Designing a minibinder for TrmO

The target is the bacterial tRNA (N6-threonylcarbamoyladenosine(37)-N6)-methyltransferase TrmO, possibly a single domain of it.

Target sequence: MNSYKLEPVGFIRSTVKGRDDAPRQGPEGAPDAWLEIEPRFAEAMLGMEVGHELIVITWLNEAKRDVLKGHPRSDEGRPLTGVFYTRSPARPNPLGLHPVTVREIDGTRVKIGPIEVFDGTPVVDIKSASTRADQ

Starting binder sequence: GKSYYTPEELIDYFKYRDKHYPSFYAELLGLEAYRESFWEDMMYFKDNSEKYNVTDEVYQKIKALYEKKFGKR

Modelled complex:
Amino acid sequence: MNSYKLEPVGFIRSTVKGRDDAPRQGPEGAPDAWLEIEPRFAEAMLGMEVGHELIVITWLNEAKRDVLKGHPRSDEGRPLTGVFYTRSPARPNPLGLHPVTVREIDGTRVKIGPIEVFDGTPVVDIKSASTRADQ
Amino acid sequence: GKSYYTPEELIDYFKYRDKHYPSFYAELLGLEAYRESFWEDMMYFKDNSEKYNVTDEVYQKIKALYEKKFGKR
């Protein structure tokens, strides 16, 4: 049986300290965070500039992985839905997709936002988020 | 323009990754893979020491963190 390895390329340094933080920061309060890319991947940053839009792909390591269906937004008034038709973090592979803008670049440390993940959340990939993304 | 880690920032980088990465590795790849990941990252900085201004003193501090956690290689 073949297996495929998924290694992080970096992590998020965030002001969200844990599950006790208020998630209600208001629309303008969606925080920025620092994406610390491992320096061995620095060449993969070529072409990245302040103002560019990215999709940051995280591993939401606090999420349950044995959930296949639920009520979206934990609202039992909503129909029972399979997790693949949601963006729920509780799913077999809890990948988070975070469209962000590059605010600052300091070597392999990149200030990005808006992004709300726990401090230390692993980043497993980064892609451009162009309106013509296949360019 | 790019800046590189100061000695203090580089030590903090390794401590911070050691705080957060083990749970990811334990879940998906195993803790021996984490040991190898730490070693590879440390060796990257040693092998690129001029690029990142890594002195032997800083390298030895990082290596001591490795050895405290994993023992000598």

All structures and binding effects here are computed predictions, not experimental measurements.

What happens when the binder's first helix swaps Y to F at position 16 and Y to E at position 21? The starting design has no reliable placement on the target, so their original contacts are unknown.

Prediction: The pair is expected to hurt. The model still cannot place the binder, leaving no contacts to explain why.

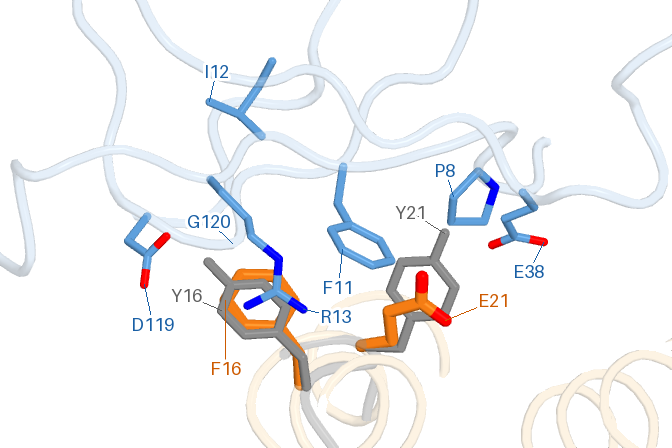
Swaps at binder positions 16 and 21 near target P8, F11 and D119, with old side chains gray, new ones orange and target residues blue. Dashes in these pictures mark polar contacts in a single prediction; a bond that most other predictions lack is treated as absent in the text.

What about F to Y at position 24, in the same helix, again with no known contacts?

Prediction: This swap is predicted to strengthen binding, and the design becomes the current lead. The binder now settles into place, with Y24 against target P8, W59, P122 and V124 and hydrogen-bonded to the backbone of target L6. The added hydroxyl probably anchors the ring in this nonpolar patch.

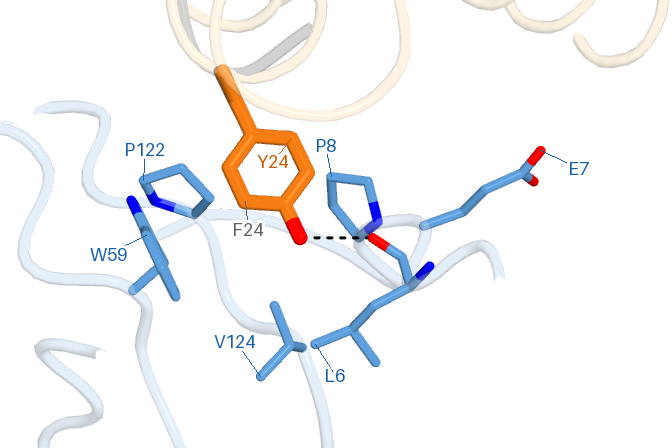
F to Y at position 24, beside target L6, P8 and W59.

Binder Y21 lies against target P8, G10, F11 and E38, hydrogen-bonding to E38 and the G10 backbone. How does Y to W at position 21 fare?

Prediction: It is predicted to bind far more weakly, with no dependable placement. The larger ring may not fit here.

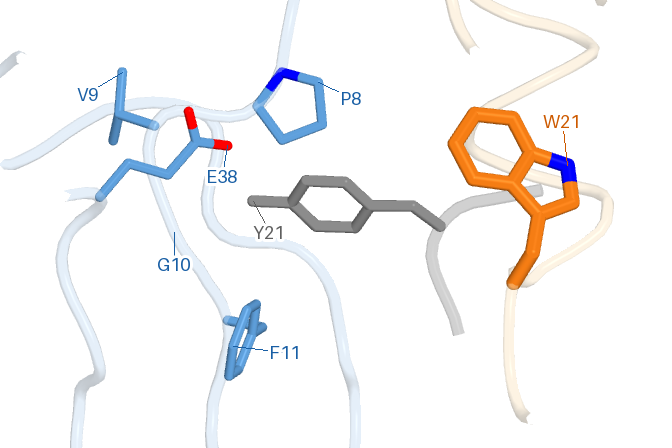
Y to W at position 21, near target P8, F11 and E38.

Binder Y16 touches target F11, R13, D119 and G120, hydrogen-bonding to D119 and the G120 backbone, while binder L29 meets target K5 and E7. What follows from Y to H at position 16 with L to F at position 29?

Prediction: These swaps are expected to hurt badly. The binding position becomes uncertain, and either could be responsible.

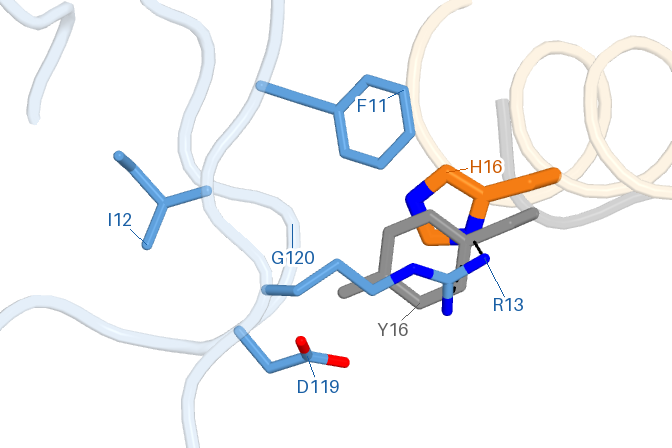
Y to H at position 16, near target F11, R13 and D119.

Binder H20 rests on target G120, and Y24 sits in its nonpolar patch. What do H to Y at position 20 and Y to M at position 24 do?

Prediction: They are predicted to weaken binding greatly, and no clear interface forms. Methionine lacks the hydroxyl that reached target L6, a plausible cause, though position 20 may contribute.

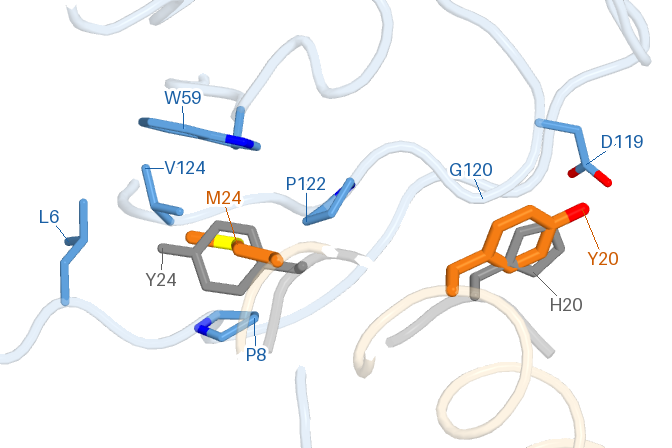
Swaps at positions 20 and 24, near target L6, W59 and G120.

Binder E27 forms a salt bridge with target R65. In the second helix, binder E40 pairs with target R40 but sits near the like-charged target E7. What about E to R at position 27 with E to N at position 40?

Prediction: The design is predicted to bind more weakly and has no settled position. Neither replacement can form those salt bridges, and R27 may repel target R65.

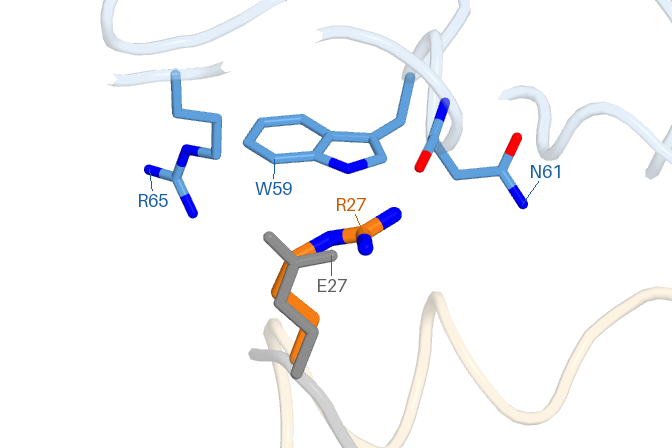
E to R at position 27, near target W59 and R65.

Binder D12 forms a salt bridge with target R13, and binder Y13 contacts target F11, E36 and P39. How do D to L at position 12 and Y to I at position 13 fare?

Prediction: They are expected to hurt severely, leaving the placement unresolved. Losing the charge, the flat ring or both could explain it.

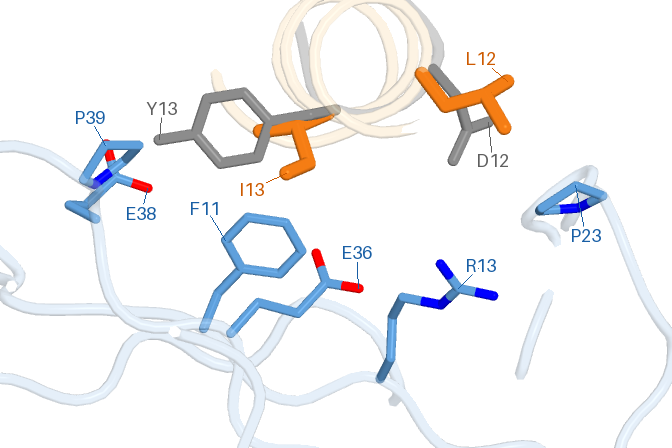
Swaps at positions 12 and 13, near target F11, R13 and P39.

Binder H20 and E27 meet target G120 and R65, respectively. What happens with H to S at position 20 and E to V at position 27?

Prediction: Binding is predicted to weaken sharply, with no convincing complex. Serine offers less surface and valine has no charge, but their effects cannot be separated.

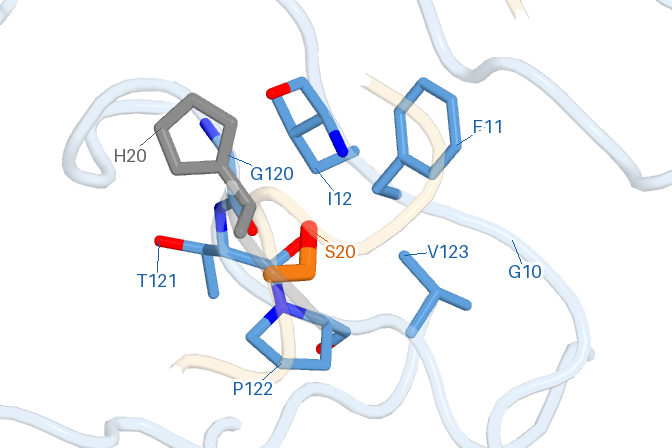
H to S at position 20, near target F11, G120 and P122.

Binder E9 pairs with target R109, and binder Y25 leans on target P8. What comes of E to D at position 9 with Y to H at position 25?

Prediction: This design is predicted to bind much more weakly and cannot be placed reliably. Both replacements are shorter and may fall short of their partners.

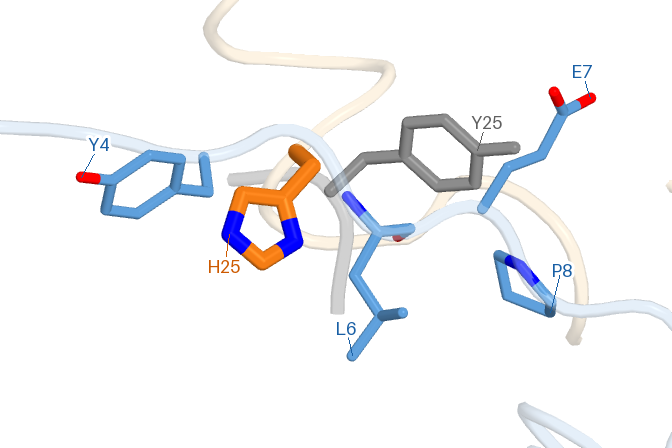
Y to H at position 25, near target L6, E7 and P8.

What does Y to H at position 16 do alone, given that tyrosine's bonds to target D119 and G120?

Prediction: It is expected to hurt greatly, and the interface becomes uncertain. This lead seems to depend on the tyrosine's reach and packing.

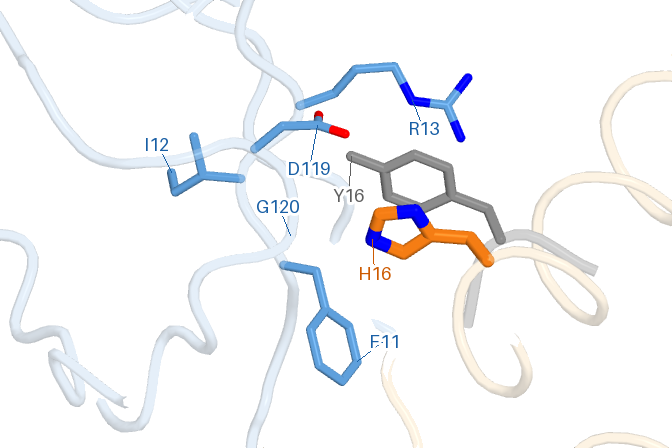
Y to H at position 16, beside target R13, D119 and G120.

And Y to E at position 16, where the ring lies between target R13 and D119?

Prediction: This too is predicted to weaken binding greatly, with no stable placement. Glutamate gives up the ring and may repel target D119.

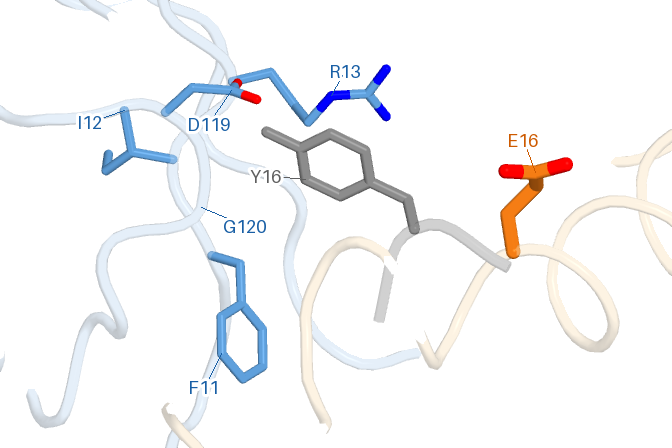
Y to E at position 16, beside target R13 and D119.

Binder Y21 hydrogen-bonds to target G10 and E38, L28 touches target W59, and Y44 contacts target P39 and R40, bonding to the P39 backbone. What about Y to M at position 21, L to N at position 28 and Y to A at position 44?

Prediction: The design is predicted to bind far more tightly and becomes the current lead. M21 nestles against target P8, F11 and P122, N28 only grazes target W59 and R65, and A44 still meets target P39 and R40. Binder Y16 gains a hydrogen bond to the target I12 backbone. Less bulk may let the helices seat better, though no single swap can be credited.

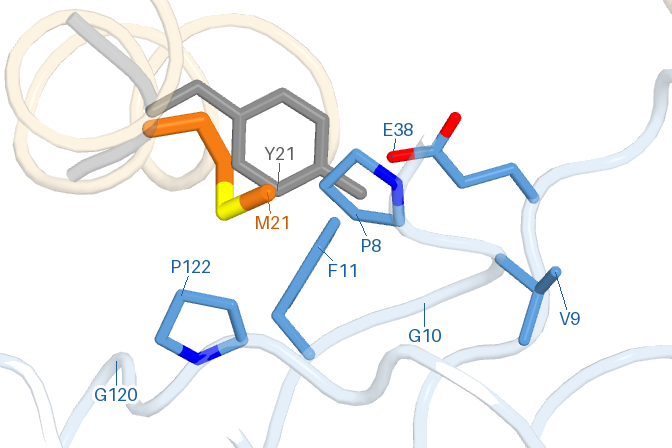
Y to M at position 21, near target P8, F11 and P122.

Binder Y13 now contacts target F11, E38 and P39, while binder R17 and E40 form salt bridges with target E38 and R40, respectively. How do Y to Q at position 13, R to N at position 17 and E to L at position 40 fare?

Prediction: They are expected to hurt heavily, and the model finds no firm placement. Removing the ring and the charge pairs together probably costs too much.

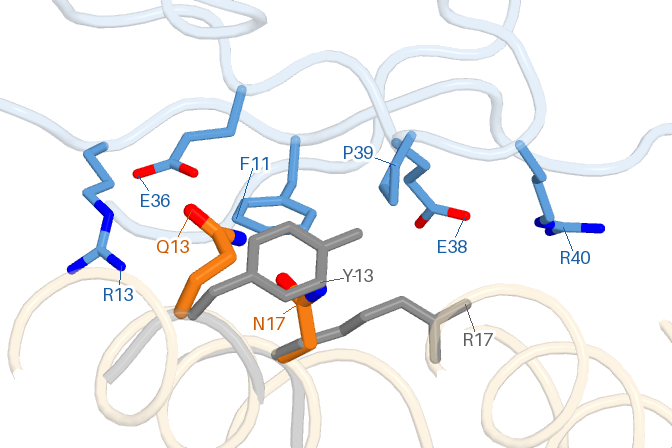
Swaps at positions 13 and 17, near target F11, E38 and P39.

Binder S37, in the second helix, just brushes target R40. What does S to T at position 37 do?

Prediction: Binding is predicted to stay about the same, so the swap is not kept. T37 touches target R40 more fully, apparently to little effect.

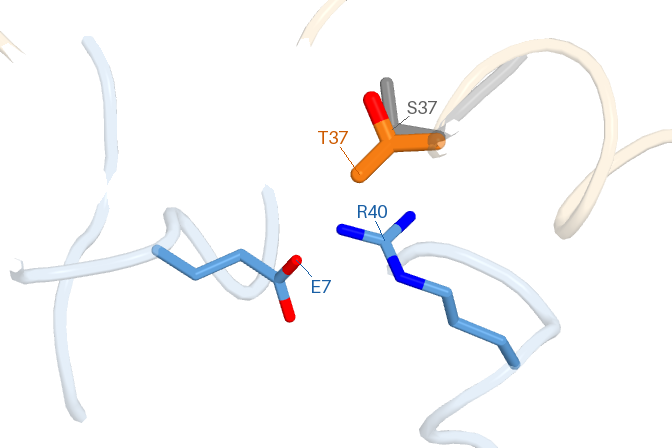
S to T at position 37, near target E7 and R40.

In the binder's loops, Y5 hydrogen-bonds to target T108 and touches R109, and Y52 also contacts T108. Binder Y24 still bonds to target L6. What follows from Y to F at position 5, Y to R at position 24 and Y to M at position 52?

Prediction: The design is predicted to bind far more weakly, with its position in doubt. A charge in the nonpolar patch is one likely cause, and the hydroxyl lost at position 5 is another.

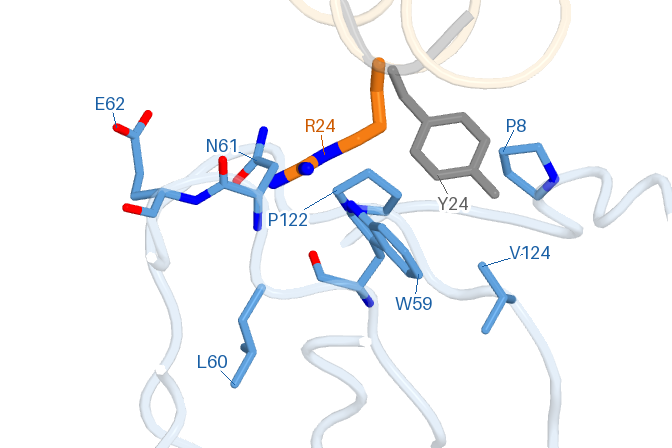
Y to R at position 24, near target P8, W59 and P122.

Binder Y13 lies on target F11, E38 and P39. Binder D41, in the second helix, pairs with target R40 but sits close to the negative target E38. What about Y to F at position 13 with D to N at position 41?

Prediction: The pair is expected to help, and this becomes the current lead. F13 keeps the ring's contacts and adds target E36, while N41 hydrogen-bonds to target E38 and the R40 backbone. Binder S3 also bonds to target D106. Relief of charge repulsion may contribute, but neither swap is tested alone.

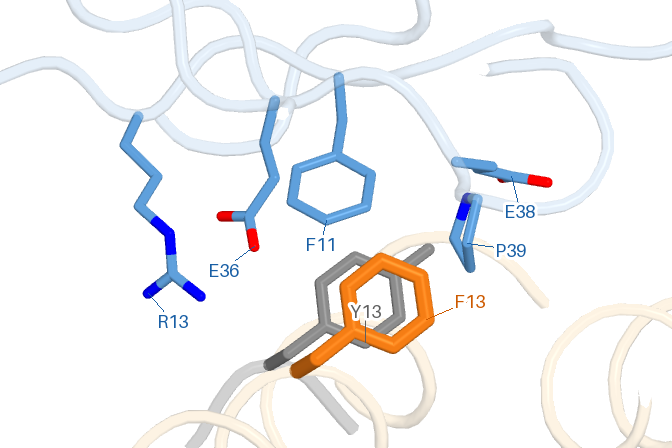
Y to F at position 13, near target F11, E36 and P39.

Binder Y16 bonds to target I12, D119 and G120, L29 lies along target K5, L6 and E7, and S37 skims target R40. How do Y to H at position 16, L to F at position 29 and S to A at position 37 fare?

Prediction: They are predicted to weaken binding greatly, although the binder still docks. H16 keeps the bond to target D119 but loses those to the backbone, and binder F13 slips off target F11 and E38. F29 and A37 keep their predecessors' partners, so the contacts single out no one swap.

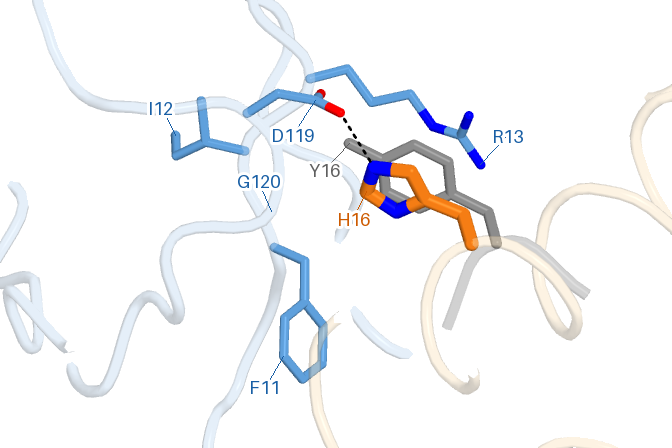
Y to H at position 16, near target I12, D119 and G120.

What does Y to H at position 16 do alone in this lead, where the tyrosine bonds to target I12, D119 and G120?

Prediction: Binding is expected to be essentially unchanged, and Y16 stays. H16 touches target F11 and hydrogen-bonds to target R13 and D119. The improved interface may now tolerate a swap that the earlier lead could not. The preceding design's loss therefore probably involves position 29 or 37, perhaps in combination with H16.

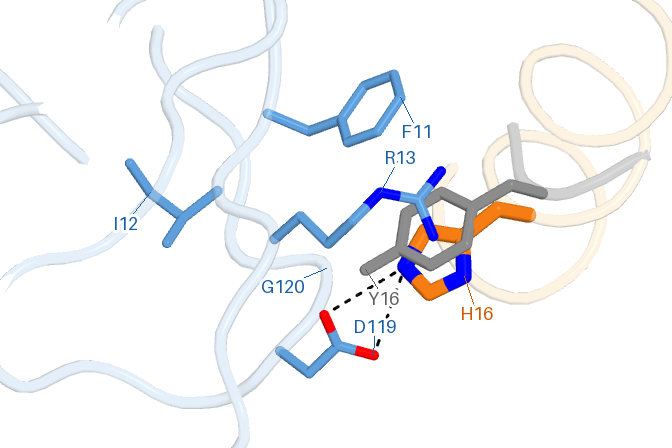
Y to H at position 16, near target F11, R13 and D119.

The best design overall carries F13, M21, Y24, N28, N41 and A44. It has a confidently modelled interface and is predicted to bind far more tightly than the start.

Final binder sequence: GKSYYTPEELIDFFKYRDKHMPSYYAENLGLEAYRESFWENMMAFKDNSEKYNVTDEVYQKIKALYEKKFGKR

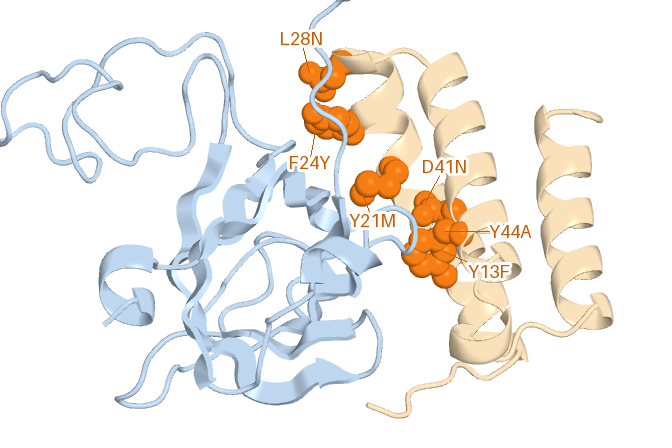
The final complex, with the target pale blue, the binder pale orange and changed side chains as orange spheres.

The predictions favor a first helix that lays nonpolar side chains across target P8, F11, W59 and P122. The clearest preference is tyrosine at binder position 24, whose hydroxyl reaches the target L6 backbone. Position 16 suits a ring that hydrogen-bonds to target D119, with tyrosine the safer choice. Evidence from combined swaps favors an aromatic ring at 13, flexible methionine at 21, neutral asparagine at 41 and small alanine at 44.

Around this core, the modelled interface pairs binder E9, D12, R17, E27 and E40 with target R109, R13, E38, R65 and R40, respectively, although none is tested alone. The predictions argue against tryptophan at 21 and glutamate at 16 and, less directly, against phenylalanine at 29, replacing Y24 or stripping away those salt bridges.